# Mutating a minibinder against a Tolumonas DUF2066 domain-containing protein

The target is a DUF2066 domain-containing protein from Tolumonas.

Target sequence: MLLSLGWSLPSQAMPERILCWLLDSTAKEQIVPDDKSTRWPQLFNYQSSVSYRFIFPIMDLDDATQIQPATIENAFMSPLLLVSRRYDADKLLLGQLHQQDGEWTLDWQLHDARNDGAVIIRGQARGMQNQLVNQVVAALEAYVQERNSVTVKNVRQLSQIDTGSKLARLETVAPVQSSYFQFY

Starting binder: SRSNFELAAEYEELRQAIKKGNEAVRSRYEEIKAIYLAALEETRDEAKKEGNPYIQRAAEEEIRQVKAD

Co-folded model of the target and the binder:
Amino acid sequence: MLLSLGWSLPSQAMPERILCWLLDSTAKEQIVPDDKSTRWPQLFNYQSSVSYRFIFPIMDLDDATQIQPATIENAFMSPLLLVSRRYDADKLLLGQLHQQDGEWTLDWQLHDARNDGAVIIRGQARGMQNQLVNQVVAALEAYVQERNSVTVKNVRQLSQIDTGSKLARLETVAPVQSSYFQFY
Amino acid sequence: SRSNFELAAEYEELRQAIKKGNEAVRSRYEEIKAIYLAALEETRDEAKKEGNPYIQRAAEEEIRQVKAD
């Protein structure tokens, strides 16, 4: 009986699934799909780790009707959460990509798909495509590290005051570019 | 070592600073909420004018959720 209870516990080895809803202003089909029409899925997937995995949408006609560029631009979480359900995503990465003179910028937000789409992180990244992805990953790594190292008292304190303002100091540690991120 | 008199004054000063900070955050929240609602209503109205019921309904749902907050 005790051994059977141990086997019913959730696996802690499974990476978090992060579904990416990115808009690429340079593409005719703005929502970045899970295919080879752009390099974004490959660049993000290369940065997957034991802690998380990036996935991109494969949209059918019903999905494309419900999720439009404006849905992502306005961060309308109800339709995003509904359509994202079949991916079994733990997190949703929403972002708007722009390019000018070979330099990319990304305004992005990470949402908790398991907590009604509550925003966890927001940030900005810029540079070449791989540099941009590295900045998003760095923010994720910092978030995972901060959450794992915070005591129960500190976590309780952050949730009672203003988690975003307490964590905003991480914005000043951008190593290469004028980028920043903020946890909630 | 600090006296109880000094501790009481410092405690009261920090308590009042926290209260003022909470009021400022609440005021900023209400300000942003009003601005966000206006922007959402504009998005809803534009979607309706363009005949886009999916964006219209998404905006209406967000408006409902923000007002309930």

All structures and effects described here are computed predictions, with no experimental confirmation.

## Round 1: E61→H

Binder E61, in helix 3, only grazes target S78. Histidine underperforms the starting design in silico. The variant has no reliable placement on the target, and so slight an original contact does not explain why. The starting design remains the parent sequence.

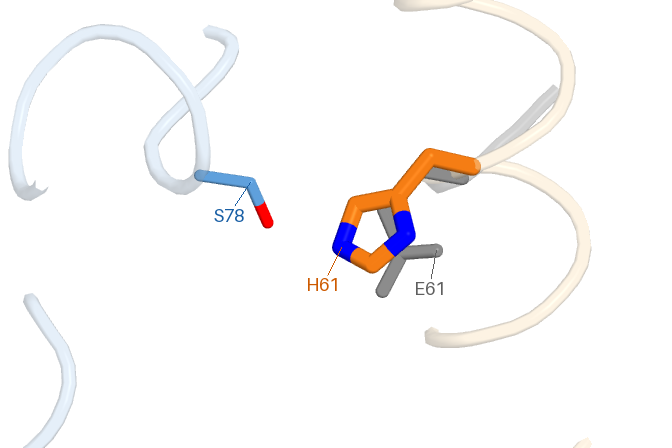
E61→H overlaid on the parent pose near target S78, with the old side chain gray, the new one orange and target residues blue. The close-ups each come from a single predicted structure, whose polar contacts are dashed; the text goes by what most predictions agree on, which may be fewer bonds.

## Round 2: T43→I/Y54→D

In the binder, T43 of helix 2 rests on target F76, while Y54 of helix 3 lies against target T65 and Q66. The calculation disfavors the pair, which is dropped. No dependable binding mode emerges. Aspartate probably cannot replace the broad packing surface of tyrosine, although the isoleucine may also contribute.

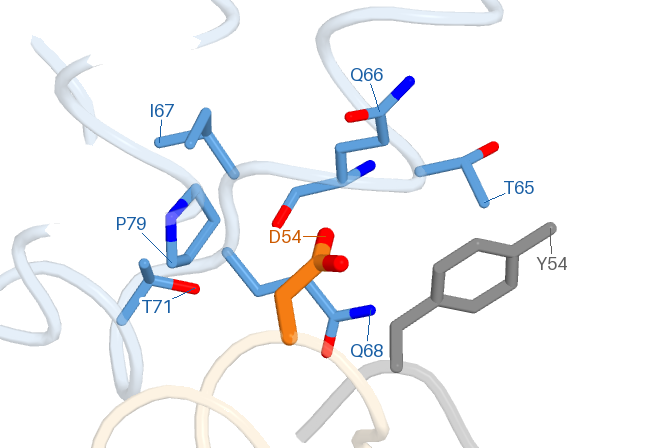
Y54→D overlaid on the parent pose, with target T65, Q66 and their neighbors.

## Round 3: Y54→S/I55→Y

These helix 3 neighbors cover adjoining patches: Y54 meets target T65 and Q66, and I55 meets target Q68, A70 and T71. The mutations are predicted to destabilize the complex and are discarded. The variant's position is uncertain. Serine may leave a gap where the ring was, and tyrosine may be too large for the isoleucine's site.

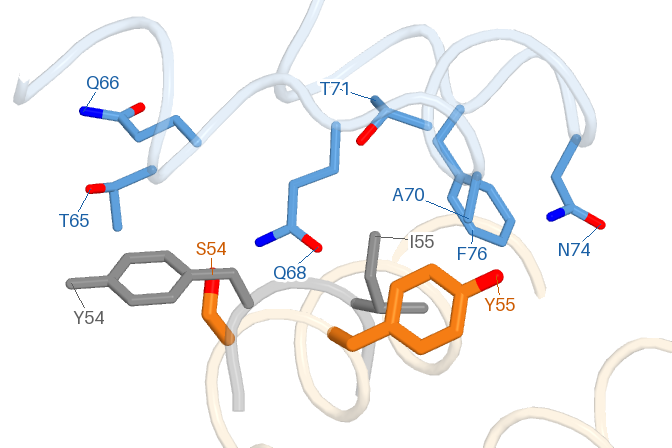
Y54→S/I55→Y overlaid on the parent pose, near target T65, Q66, Q68, A70 and T71.

## Round 4: E13→R/A59→I

Binder E13, in helix 1, has no consistent target partner, whereas A59 in helix 3 sits against target F76. This variant underperforms the parent sequence in silico and is set aside. Its contacts cannot be assigned reliably. A branched side chain at 59 could crowd the target's ring, but the charge reversal at 13 is not tested separately.

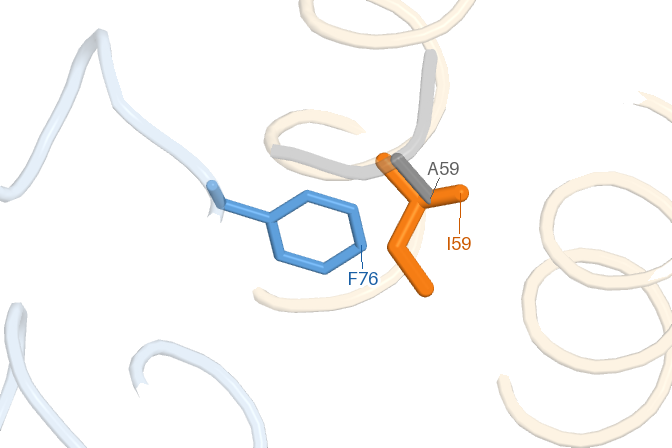
A59→I overlaid on the parent pose beside target F76.

## Round 5: N52→Q

Binder loop residue N52 hydrogen-bonds to target Q68. Glutamine is disfavored by the calculation, so asparagine stays. No convincing arrangement of the complex is found. The mutation keeps the amide but adds a methylene, so the extra reach or flexibility may suit this loop poorly.

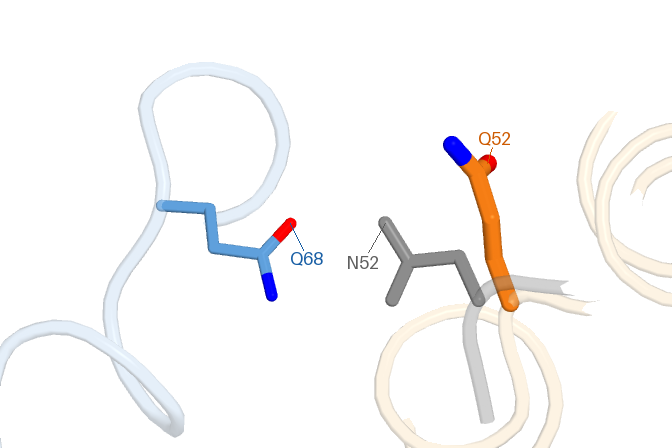
N52→Q overlaid on the parent pose beside target Q68.

## Round 6: T43→V/Q65→K

Binder T43 touches target F76, and Q65 in helix 3 hydrogen-bonds to target S78. The double mutant outperforms the starting design in silico by a wide margin and becomes the parent sequence.

V43 now contacts target N74 as well as F76, while K65 keeps the bond to target S78. The binder also shifts, bringing in helix 1: its N4 packs against and hydrogen-bonds to target N74, and its F5 forms a backbone-to-backbone hydrogen bond with target E73. Valine replaces threonine's hydroxyl with a methyl, which plausibly suits an aromatic neighbor without adding much bulk. Still, the gain can only be assigned to the pair.

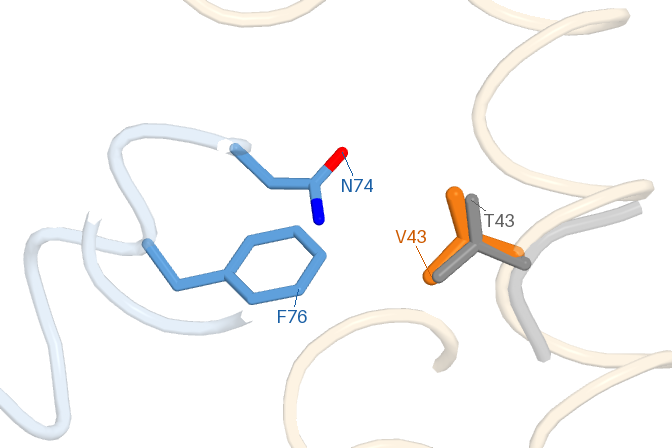
T43→V with target N74 and F76.

## Round 7: N22→D/N52→D

Both asparagines lie in binder loops. N22 makes no lasting target contact, and N52 hydrogen-bonds to target Q68. The calculation favors the pair, and both mutations are carried forward.

D22 still has no regular partner, and D52 merely brushes target Q68, so the contacts do not explain the gain. Added negative charge or altered loop preferences might be responsible. The hydrogen bond from position 52 appears dispensable in this background.

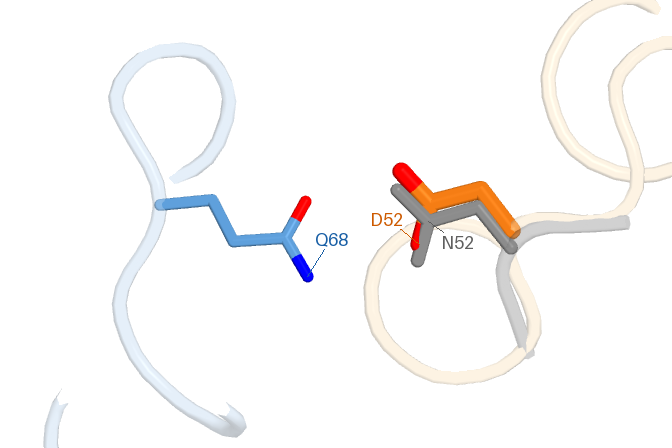
N52→D with target Q68.

## Round 8: E6→L/V43→S

Binder E6, in helix 1, sits near the like charge of target D107, and V43 leans on target N74 and F76. The combination is predicted to destabilize the complex severely and is not kept.

L6 makes only glancing contact with target Q109 and R122. S43 hydrogen-bonds to target N74 but gives up F76, and binder A9 loses its packing against target R122. The loss of nonpolar contact at 43 may outweigh any relief of repulsion at 6, though leucine could be costly in itself.

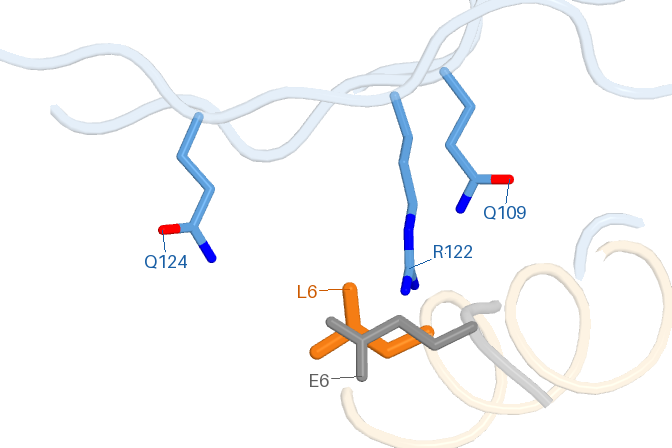
E6→L with target Q109, R122 and Q124.

## Round 9: F5→S/D52→T

Binder F5 nestles among target E73, A75 and the strand residues L94, Q96, D107, W108 and Q109, with backbone hydrogen bonds to E73 and Q109. Binder D52 hardly reaches target Q68. The calculation strongly disfavors this variant, and the parent sequence stands.

There is no trustworthy placement to inspect. Removing such a well-surrounded ring is the likelier cause, since serine is too small and polar to fill the space, but the loop mutation may add to it.

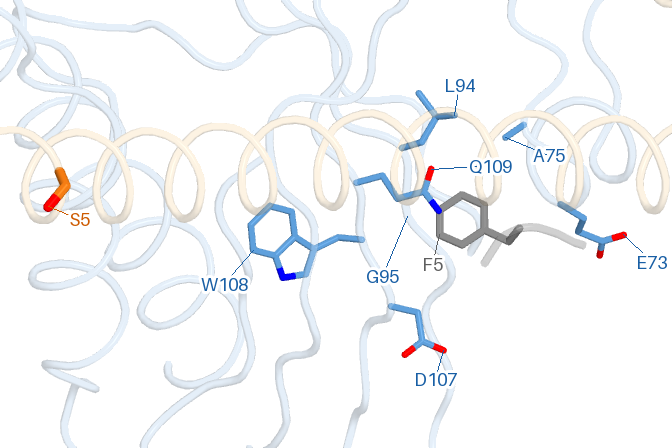
F5→S overlaid on the parent pose, near target E73, A75, L94, D107, W108 and Q109.

## Round 10: E12→D

Binder E12, in helix 1, lies against V119 in a target loop. Aspartate is predicted to stabilize the complex and joins the parent sequence.

D12 keeps that packing and adds a hydrogen bond to the backbone of target V119. Because the charge is unchanged, the likely benefit is geometric: a side chain one methylene shorter seems to put the carboxylate where the backbone can meet it, with less flexibility to lose.

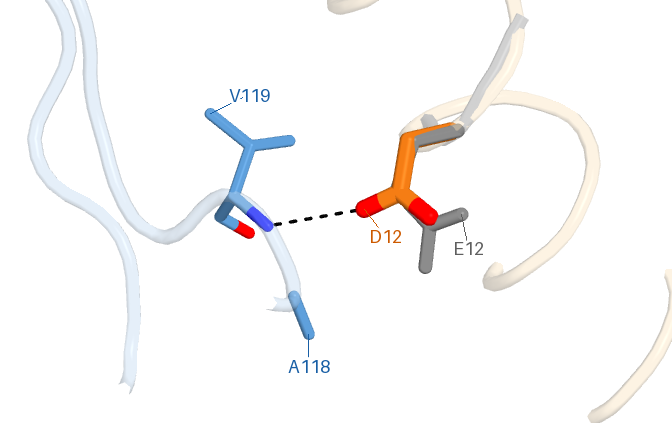
E12→D with target A118 and V119.

## Round 11: E13→G

Binder E13 now touches target V119 and forms a salt bridge with target R122. Glycine performs about equally in silico, so E13 is retained.

G13 only skims target V119 and Y184. The salt bridge disappears, as does the packing of binder A9 against target R122. These contacts apparently add little overall, perhaps because an exposed ion pair competes with water. A visible salt bridge need not be an important one.

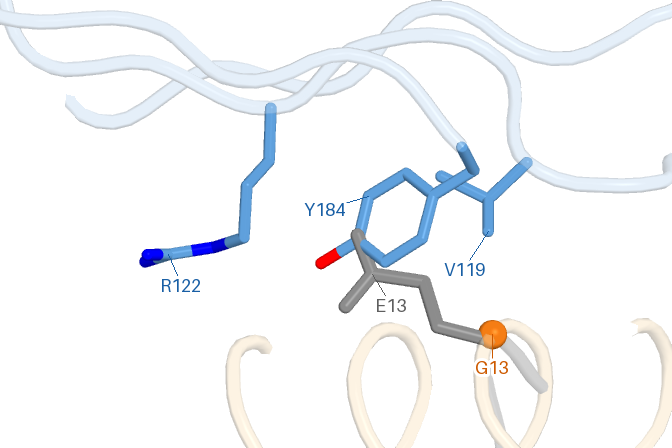
E13→G with target V119, R122 and Y184.

## Round 12: A9→D

Binder A9, in helix 1, tucks against target strand residues Q109 and R122. Aspartate underperforms heavily in silico and is rejected. The binder can no longer be positioned with confidence. Although the nearby arginine offers an opposite charge, the site may be too tight for a carboxylate, which is also costly to strip of water.

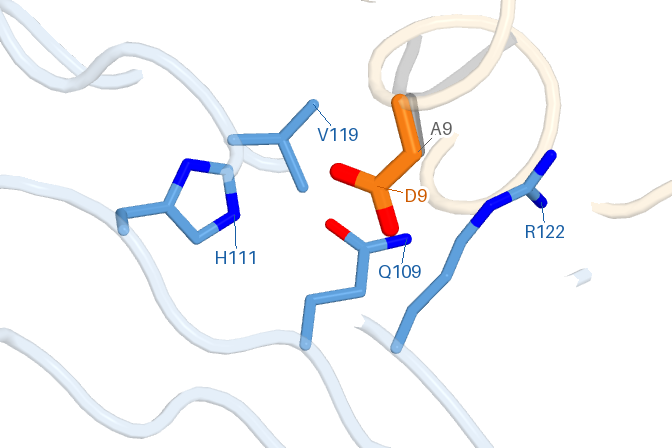
A9→D overlaid on the parent pose, with target Q109, H111, V119 and R122.

## Round 13: F5→K/Y54→F

Binder F5 occupies the site lined by target E73, A75, L94 and D107 through Q109, while Y54 covers target T65 and Q66. The pair is predicted to destabilize the complex greatly and is dropped.

No clear binding mode remains. Y54→F removes only a hydroxyl, whereas F5→K puts a flexible, charged chain in place of an enclosed ring. Lysine is therefore the stronger suspect, though it is not isolated here.

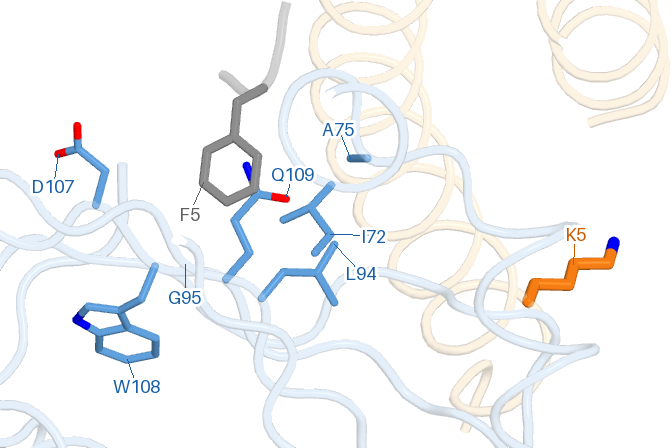
F5→K overlaid on the parent pose, near target I72, A75, L94, D107, W108 and Q109.

## Round 14: D12→V

Binder D12 rests on target V119 and hydrogen-bonds to its backbone. Valine is sharply disfavored by the calculation, so aspartate stays.

V12 makes only marginal contact with target A118 and V119. Binder F5 also loses its packing on target D107, binder A9 leaves target Q109, and binder Q16 loses its hydrogen bond to the target V119 backbone. Valine's side chain cannot hydrogen-bond, and the spreading losses suggest that D12 helps seat the whole helix.

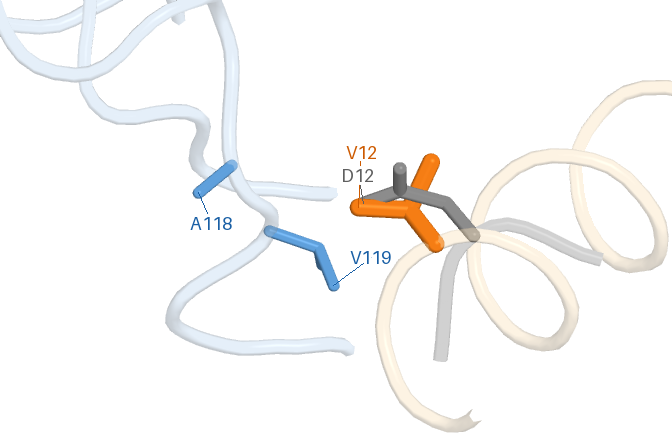
D12→V with target A118 and V119.

## Round 15: F5→Y/A9→L

Binder F5 sits between target E73 and A75 and the strands bearing L94 and W108, while A9 meets target Q109 and R122. Enlarging both gives a variant that underperforms the parent sequence by far in silico and is discarded.

The binder adopts a different pose, with Y5 just grazing target R156 and Q157, and L9 brushing target R156. The original site probably lacks room for the added hydroxyl, the leucine, or both.

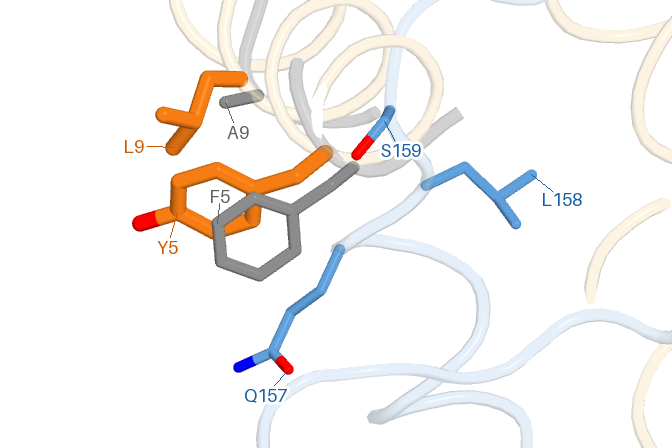
F5→Y/A9→L with target Q157, L158 and S159, the parent binder overlaid on the variant's pose.

## What this target wants from a binder

The best design is the one from round 10. It carries E12→D/N22→D/T43→V/N52→D/Q65→K and far outperforms the start in silico, with a confidently predicted interface.

Final binder: SRSNFELAAEYDELRQAIKKGDEAVRSRYEEIKAIYLAALEEVRDEAKKEGDPYIQRAAEEEIRKVKAD

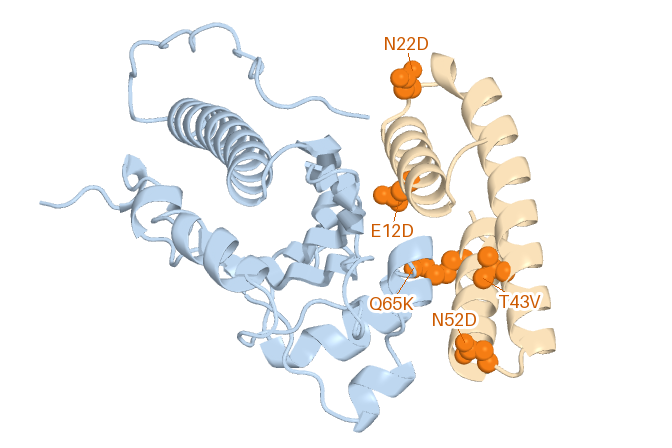
The final complex, with the target pale blue, the binder pale orange and side chains that differ from the start as orange spheres.

On binder helix 1, the predictions favor phenylalanine at 5 against the target strands, a small alanine at 9, and a short hydrogen-bonding aspartate at 12 facing the target V119 backbone. Binder N4 and Q16 add hydrogen bonds to target N74 and V119, while the salt bridge from binder E13 appears optional.

On helices 2 and 3, they favor surrounding target F76 with binder L40, V43, A58, A59 and E62, keeping 43 compact and nonpolar and 59 small. Binder Y54 and I55 supply aromatic and aliphatic packing along the target stretch from T65 to T71. These preferences, like that at position 5, are inferred from contacts and paired mutations. D22, D52 and K65 also arrive in favored pairs, but have no clear contact role in the final complex.

The predictions argue most directly against aspartate at 9 and valine at 12, and less strongly against glutamine at 52 and histidine at 61. They also discourage replacing F5, removing the ring at 54, or adding bulk where an alanine already meets the target.